Changes to a helical minibinder against an Enhygromyxa salina protein

The target, a polyketide cyclase/dehydrase and lipid transport protein or one domain of it: MDMGSTQQFAIDVELPIARPPDFVWAALTDWEAAGAWFRSGIERVEPPPDGTRNLTMVSFHFGSEVEERSIQNCKPPEHLDLVWAERSVMVVHSYTLRRLDDGNTAVRLRVTVGSDGLGVLWRRRIEKRVVAADREQLDRFKACVEAR

The starting binder, 91 residues long: RRRRRAAEDEEDLRARVRRVRRRLRYLIRIFRLKLRMFRRAIDESGDDDSEDIIAAASEYIDEFARKYRQLAEELREAEEELKRDARRRRR

Folding the sequences together gives this model.
Amino acid sequence: MDMGSTQQFAIDVELPIARPPDFVWAALTDWEAAGAWFRSGIERVEPPPDGTRNLTMVSFHFGSEVEERSIQNCKPPEHLDLVWAERSVMVVHSYTLRRLDDGNTAVRLRVTVGSDGLGVLWRRRIEKRVVAADREQLDRFKACVEAR
Amino acid sequence: RRRRRAAEDEEDLRARVRRVRRRLRYLIRIFRLKLRMFRRAIDESGDDDSEDIIAAASEYIDEFARKYRQLAEELREAEEELKRDARRRRR
């Protein structure tokens, strides 16, 4: 029994986007444009060469540093995960698109931060950084999509 | 002009090799951590849940093996193209 559980999701937000699901999906997977919404400090994004498919990579360049995200559980146009792992901590950004009755899209962002036993020391620190960086990410994405 | 274009082509080939190597390294890192998390989930589950988790892990392993072979081949091809370019430059 999970009494007063620790957050399963470091971020769990949903908002409507005034565009149909295929449009929103195309925007989500337009990786070269992700620097406008994914995180601050991105100078360049390298898309997966074979398109948005399971186990392909998106590379986010922050100056000389590169953060790789693995695309997993990809089910166009409804869902994908972006997976990042460092120091035995795994951070998963899960995006889910649902069609609304008016033909627009509800987009849900869920972020989980998990670890094995060795990663437990780093998990809280990484979670705090991810929440601070990404708590408004979906709002930024909405603004970008609706400005297209 | 020929020297400048050849230098740009070489850097493009080197950049491709670096990119594929980086992506292969991260794919392996994620795979290893994911497998440890599957093992933990199996250890903490009941019999019925265990079978579902094992099936999910098996599907993930098969998908990883296919992608690993694809990236390994891409790396081999990128490295061979760089070698062919180097031989061409010596002539």

The binder laid its first helix across the target's strands. Arginines at one end met the target's acidic Glu46 and Glu68, the greasier middle covered target Leu55, Met57, Val83 and Met90, and the far end reached target Asp116. The second helix contacted the target around Asp50 and Leu55. All structures and binding effects described here were computed, and none was measured. Each mutant was built on, and compared with, the best design so far, the incumbent.

The first mutant combined p.Tyr26Ala, p.Leu33Val and p.Glu63Met. Tyr26 had rested on target Glu68, Leu33 on target Ser88, Val89, Met90 and Asp116, and Glu63 had hydrogen-bonded to target Asn54. Predicted binding strength shrank sharply. No reliable pose emerged, so the damage could not be traced, although trimming two packing side chains plausibly contributed.

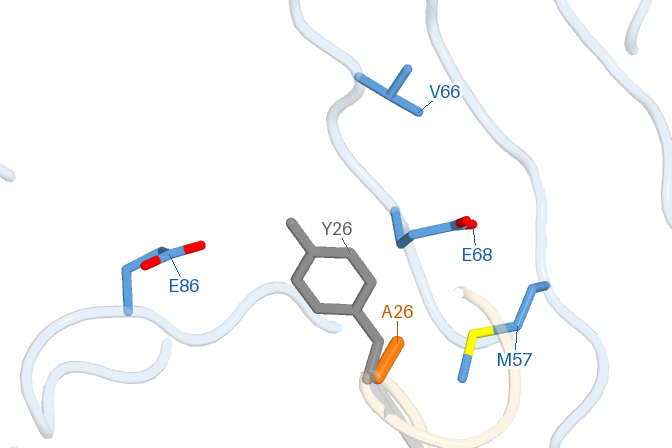
The p.Tyr26Ala change laid onto the incumbent's pose, with the old side chain gray, the new one orange, and target residues, including Met57 and Glu68, blue. These views use one predicted model apiece and draw its polar contacts as dashes; a bond that most other predictions lack is treated as absent in the text.

Next came p.Arg23Leu, p.Tyr26Arg and p.Leu33Gln. Besides the packing of Tyr26 and Leu33, this involved Arg23, which had bonded to the target's Glu68, Ser59 and the backbone of Glu46, Pro47 and Met57. The computed verdict was a badly impaired binder. The complex could not be modelled with confidence, and no one change could be blamed.

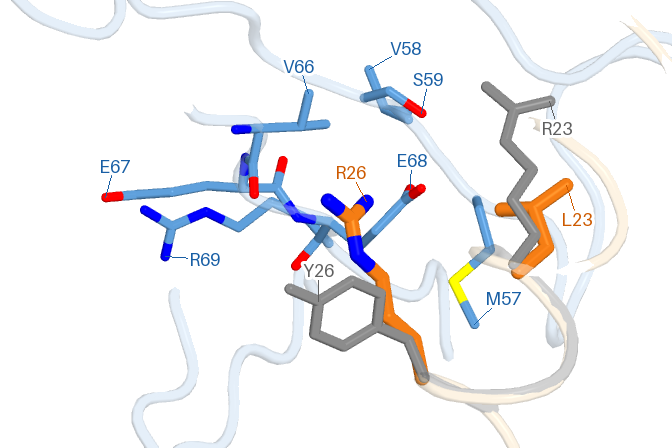
The p.Arg23Leu and p.Tyr26Arg changes laid onto the incumbent's pose, near target Met57, Ser59 and Glu68.

Another mutant joined p.Tyr26Gln to p.Glu63Arg and p.Glu74Ala, replacing the ring on target Glu68, the partner of target Asn54, and an acid close to target Asp50. These changes greatly decreased predicted affinity. Again the pose was uncertain. All three mutants so far had lost Tyr26, which hinted that its ring mattered without proving it.

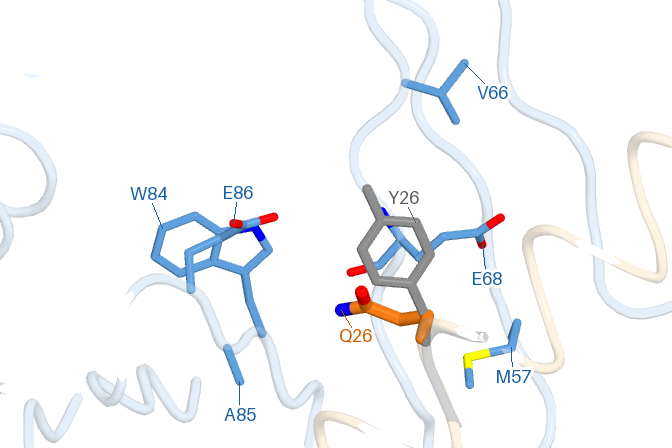
The p.Tyr26Gln change laid onto the incumbent's pose, near target Glu68, Trp84 and Ala85.

The changes p.Tyr26His, p.Leu27Phe and p.Lys34Leu replaced residues that had lain against target Glu68, Leu55 and Met57, and Met90, respectively. Modelled binding weakened. His26 packed on target Met57, Glu68 and Arg69, Phe27 kept the leucine's partners, and Leu34 added target Met3. However, binder residues 23, 40 and 63 each lost a hydrogen bond, which may have outweighed the new contacts.

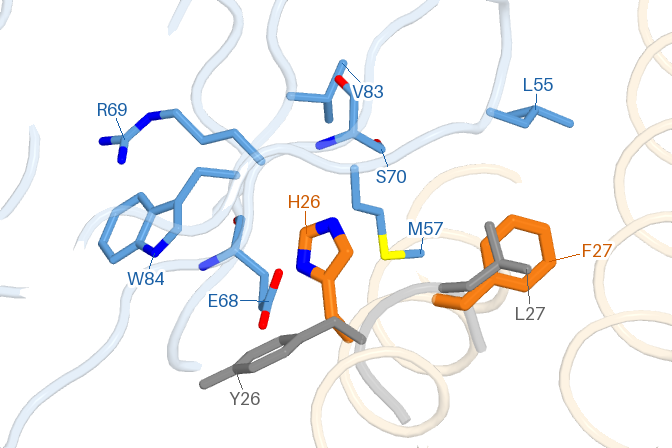
The p.Tyr26His and p.Leu27Phe changes beside target Leu55, Met57, Glu68 and Arg69.

On its own, p.Arg23Lys altered the residue that bonded to target Ser59, Glu68 and three backbone positions. The prediction was an impaired binder. Lys23 retained only the packing on target Met57. The charge was the same, but a single amine probably could not bridge several acceptors as the guanidinium had, and nothing replaced those bonds.

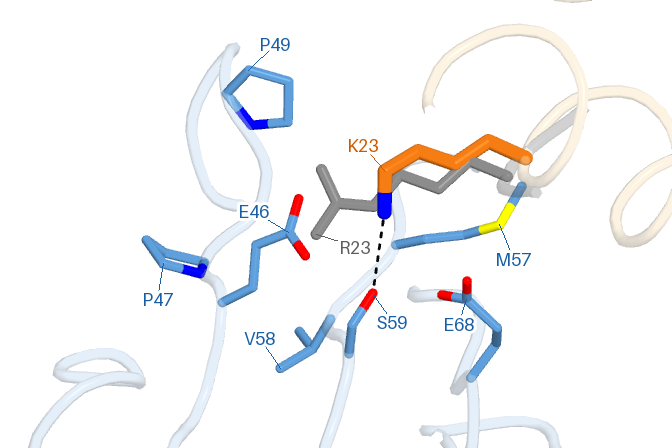
The p.Arg23Lys change among target Glu46, Met57, Ser59 and Glu68.

Before p.Arg19Ala, p.Ile30His and p.Arg40Met, Arg19 had paired with target Glu46, Ile30 had packed on target Val83, and Arg40 had bonded to the backbone of target Ser115. The substitutions lowered expected affinity. The pose shifted, with His30 bonding to target Gln72 and Met40 lying on target Asp116. Both Ala19 and binder Arg22 were left without a salt bridge to Glu46, a likely cost.

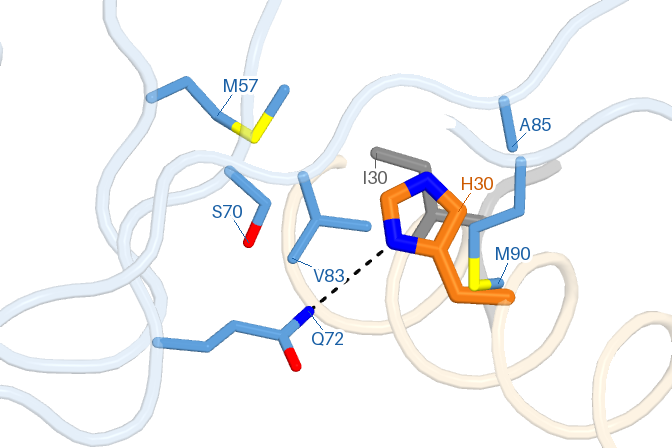
The p.Ile30His change near target Gln72, Val83, Ala85 and Met90.

The single change p.Phe38Tyr added a hydroxyl to a ring that had made no steady target contact. Predicted binding strength grew. Tyr38 packed on target Met3, perhaps extending the interface toward the target's N-terminus, though no hydrogen bond explained the gain. This mutant became the incumbent.

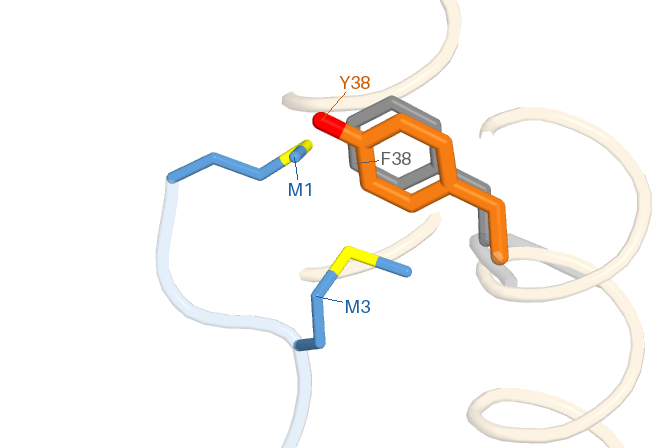
The p.Phe38Tyr change beside target Met1 and Met3.

Then p.Leu33Val was tried alone, shortening the side chain that sat on target Ser88, Val89, Met90 and Asp116. The computed result was a severely impaired binder, with no dependable pose. Valine reaches less far than leucine and suits a helix less well, and either property could have been responsible.

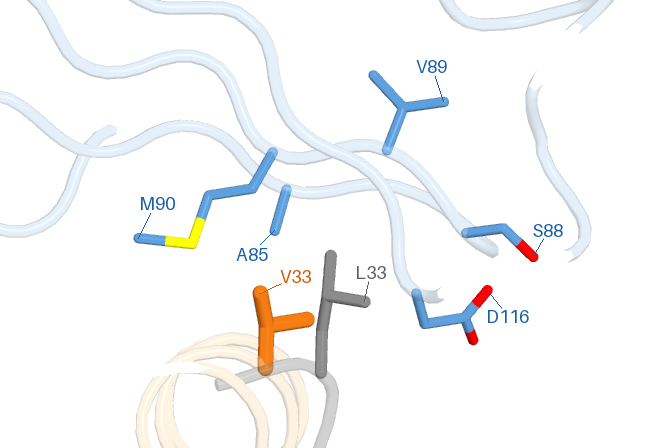
The p.Leu33Val change near target Ser88, Val89, Met90 and Asp116.

The same p.Leu33Val was combined with p.Lys34Ala and p.Met37Leu. In the incumbent, Lys34 bonded to target Gln72, and Met37 covered target Met3, Met90, Gly114 and Ser115. Predicted affinity fell steeply. Val33 touched target Ala85 but missed Val89 and Asp116, Ala34 met target Met1, and Leu37 lost only Gly114. Binder Arg19 and Arg23 lost salt bridges too. Given its effect alone, the valine was the chief suspect.

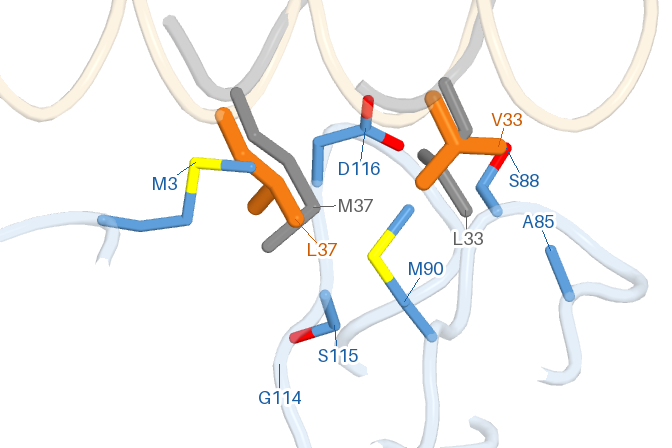
The p.Met37Leu and p.Leu33Val changes near target Met3, Ser88, Met90 and Ser115.

The following mutant carried p.Arg4Leu, p.Arg23Met and p.Met37Leu. Arg4 had no steady partner, Arg23 had bonded to target Glu46, Ser59 and Glu68, and Met37 had packed around target Met90. Modelled binding strengthened, and all three changes were carried forward. Met23 packed on target Pro49, Thr56 and Met57, Leu37 on target Met3, Met90 and Ser115, and Leu4 on nothing. Unlike lysine, methionine may have traded the polar bonds for useful new packing, but its share was not isolated.

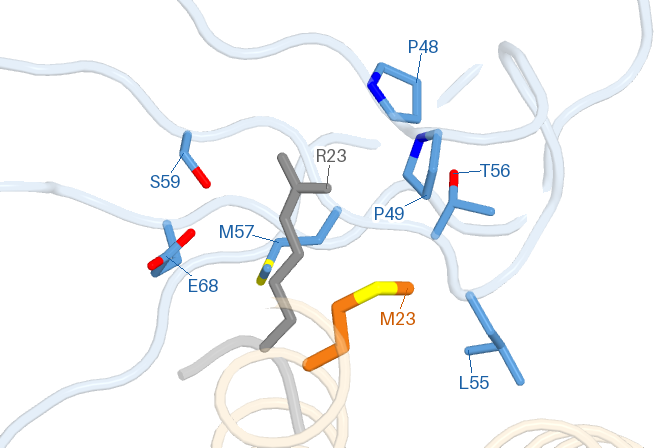
The p.Arg23Met change beside target Pro49, Thr56 and Met57.

With p.Leu27Trp, a large ring replaced the leucine resting on target Leu55. The modelled verdict was a much poorer binder. Trp27 still packed on Leu55 and bonded to its backbone, but binder Glu63 lost target Asn54 and Leu55, and binder Lys34 lost target Gln72. The indole was probably too bulky to fit without displacing its neighbours.

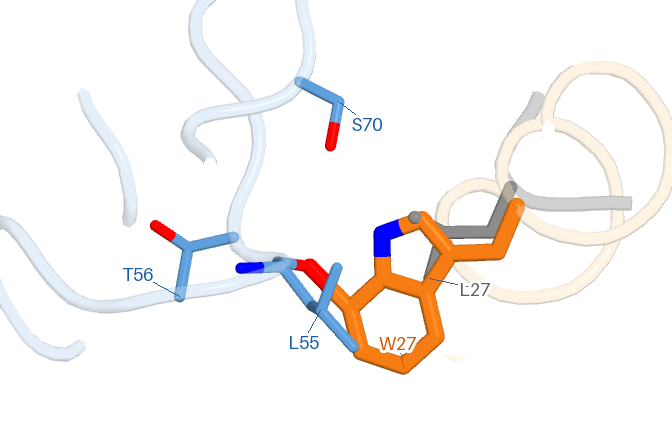
The p.Leu27Trp change near target Leu55, Thr56 and Ser70.

The set p.Ile30Phe, p.Arg36Gln and p.Tyr38Phe altered the packing on target Val83, the salt bridge to target Asp116 and the contact with target Met3. It greatly reduced predicted affinity, and the binder could not be placed reliably. Reversing the earlier gain at position 38 probably contributed, and crowding at 30 or lost charge at 36 may have too.

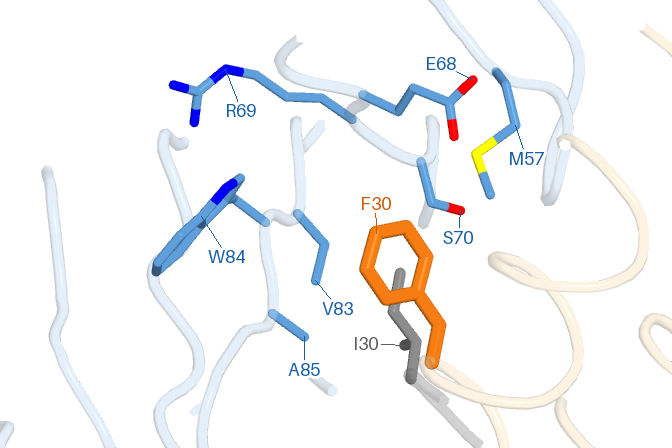
The p.Ile30Phe change near target Met57, Val83 and Ala85.

On the second helix, p.Gln70Arg replaced a residue that only grazed target Asp50. Predicted binding persisted at about the same strength, and the incumbent stayed. Arg70 found no steady partner, so a positive charge near an acid apparently earned little without a settled salt bridge.

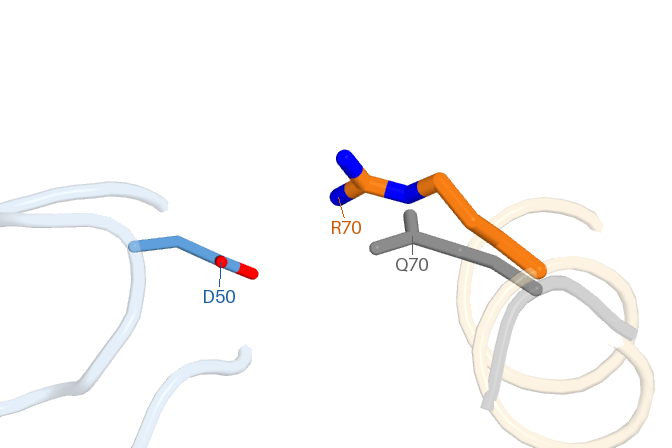
The p.Gln70Arg change with target Asp50.

Next were p.Arg22Lys, p.Arg36Met and p.Tyr38Arg. Arg22 had bridged target Glu46 and Glu68, Arg36 had paired with target Asp116, and Tyr38 had touched target Met3. The computation returned an impaired binder. Lys22 kept only the Glu68 bridge, Met36 merely packed on Asp116, and Arg38 had no lasting contact. Each position gave something up, so the cost may have been shared.

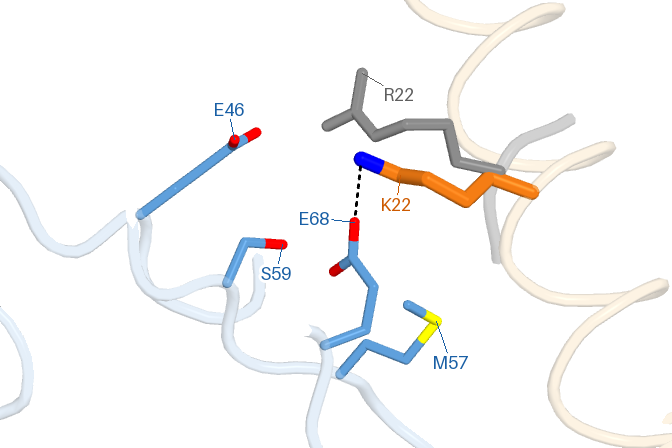
The p.Arg22Lys change among target Glu46, Met57 and Glu68.

The change p.Lys67Gly removed a second-helix side chain that had packed on target Leu55. It increased predicted affinity and was kept. Gly67 scarcely met Leu55, but binder Arg16 now paired with target Asp50, and binder Arg19 gained the backbone of target Glu46 and packing on Met57, while some hydrogen bonds elsewhere disappeared. Glycine is usually costly in a helix, but here the room it left may have let the binder settle differently.

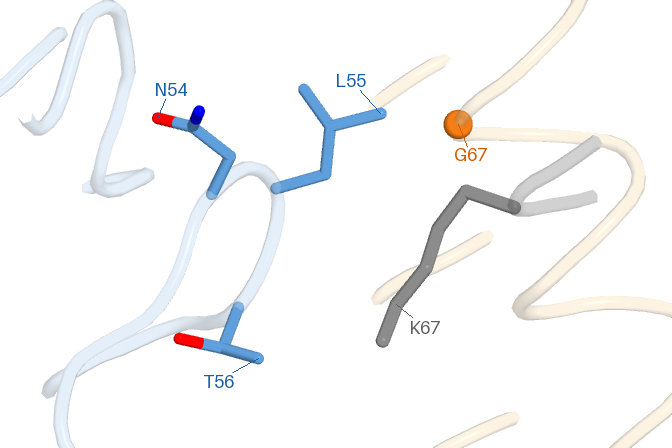
The p.Lys67Gly change beside target Asn54, Leu55 and Thr56.

On this incumbent, p.Leu33Val was again tried alone, with Leu33 still spanning target Ser88, Val89, Met90 and Asp116. Computed binding strength shrank. Val33 packed on target Ala85, Ser88 and Met90 but reached neither Val89 nor Asp116, and binder Ala41 came off target Met3. This supported the idea that the position needed leucine's reach.

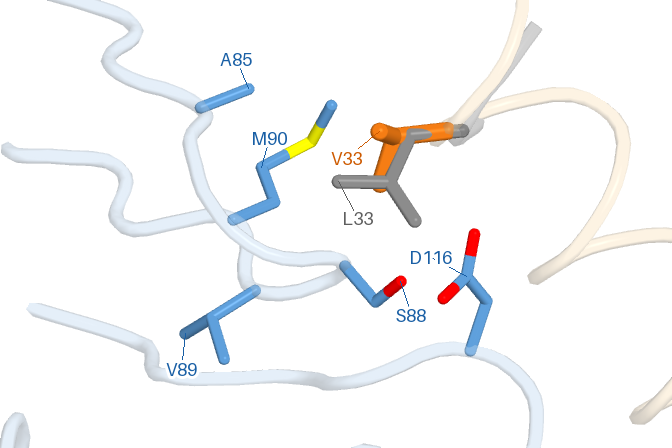
The p.Leu33Val change among target Ala85, Ser88, Val89 and Met90.

Another mutant added p.Arg40Gln and p.Ala72Lys to p.Leu33Val. Leu33 had its usual four partners, Arg40 had bonded to the backbone of target Ser115 near target Arg123, and Ala72 had no steady contact. The predicted verdict was an impaired binder. Gln40 escaped the like charge and bonded to the backbone of target Gly117, while Lys72 stayed free. Neither seemed to compensate for Val33, which again missed Val89 and Asp116.

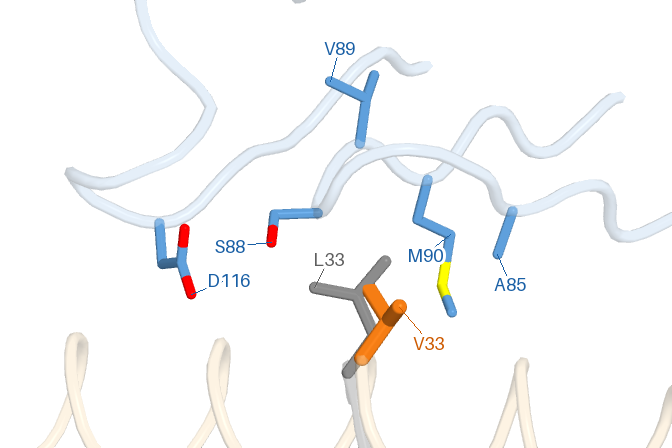
The p.Leu33Val change near target Ser88, Met90 and Asp116.

The changes p.Lys34Ala, p.Asp49Arg and p.Ala65Lys replaced a lysine that now paired with target Asp2 and packed on Met90, and two residues without steady contacts. They left predicted affinity about unchanged and were not kept. Ala34 touched target Met1, Arg49 bonded to target Ser5 and packed on Thr6, and Lys65 found no partner. Either the lysine mattered little or the new contacts offset its loss.

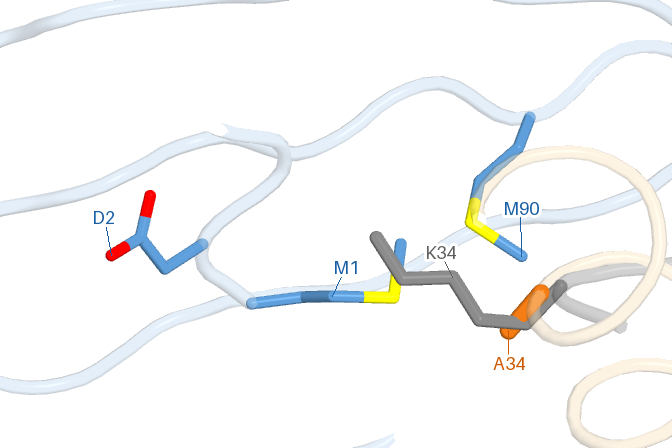
The p.Lys34Ala change beside target Met1, Asp2 and Met90.

Then came p.Asp9Lys, p.Leu33Val and p.Glu74Phe. Asp9 had been free, Leu33 had packed around target Val89, and Glu74, though near target Asp50, had paired with target Arg53. Modelled binding weakened greatly. Val33 held only target Ser88 and Met90, neither Lys9 nor Phe74 made a steady contact, and binder Leu71 came off target Leu55. Losing the Arg53 bridge may have compounded the valine's cost.

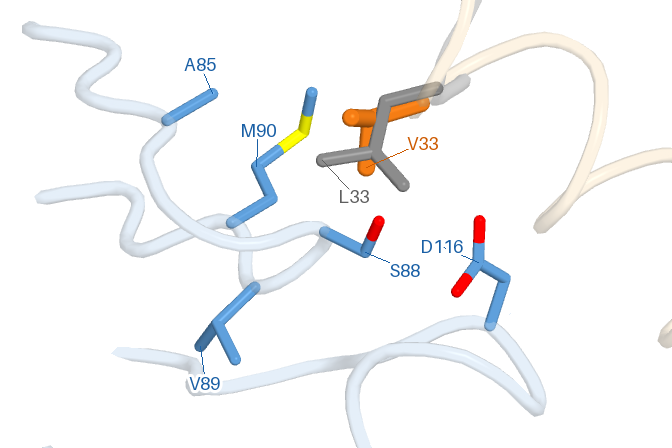
The p.Leu33Val change with target Ser88, Val89, Met90 and Asp116.

The best design overall carried p.Arg4Leu, p.Arg23Met, p.Met37Leu, p.Phe38Tyr and p.Lys67Gly. It was predicted to bind far better than the start, with a confidently modelled interface.

Its sequence: RRRLRAAEDEEDLRARVRRVRRMLRYLIRIFRLKLRLYRRAIDESGDDDSEDIIAAASEYIDEFARGYRQLAEELREAEEELKRDARRRRR

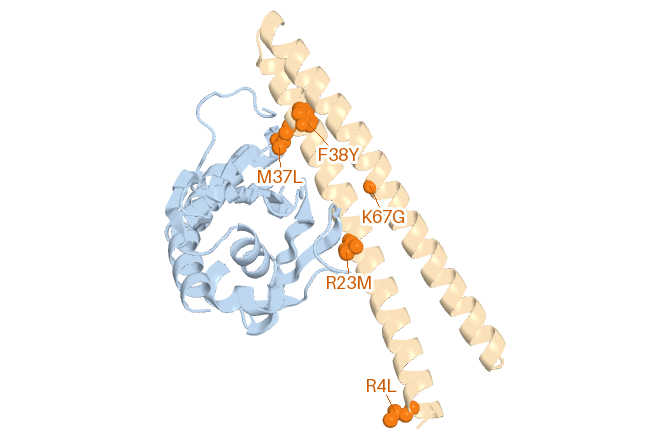
The final complex, with the target pale blue, the binder pale orange and the side chains that differ from the start as orange spheres.

The predictions favored a helix with arginines facing the target's acids and moderately sized hydrophobic residues between them. Binder Arg16 met target Asp50, Arg19 and Arg22 met Glu46, Arg22 also met Glu68, Arg29 met Glu86, and Arg36 met Asp116. Arg19 ended up making the backbone and Ser59 bonds that Arg23 had first supplied, while Met23 packed on target Pro49, Thr56 and Met57. Binder Glu74 paired with target Arg53.

In the middle, the clearest preferences were leucine at binder position 33, reaching target Val89 and Asp116, and leucine rather than tryptophan at 27, on target Leu55. Tyr26 on target Glu68, Ile30 on Val83 and Leu37 on Met90 also belonged to the favored set, though they were only changed in groups. Tyrosine at 38 and glycine at 67 each improved predicted binding alone, yet neither held a steady contact in the final model. The predictions argued against shortening Leu33, putting a very bulky ring at 27, treating lysine as a stand-in for a many-bonded arginine, and expecting a gain from charge that finds no partner.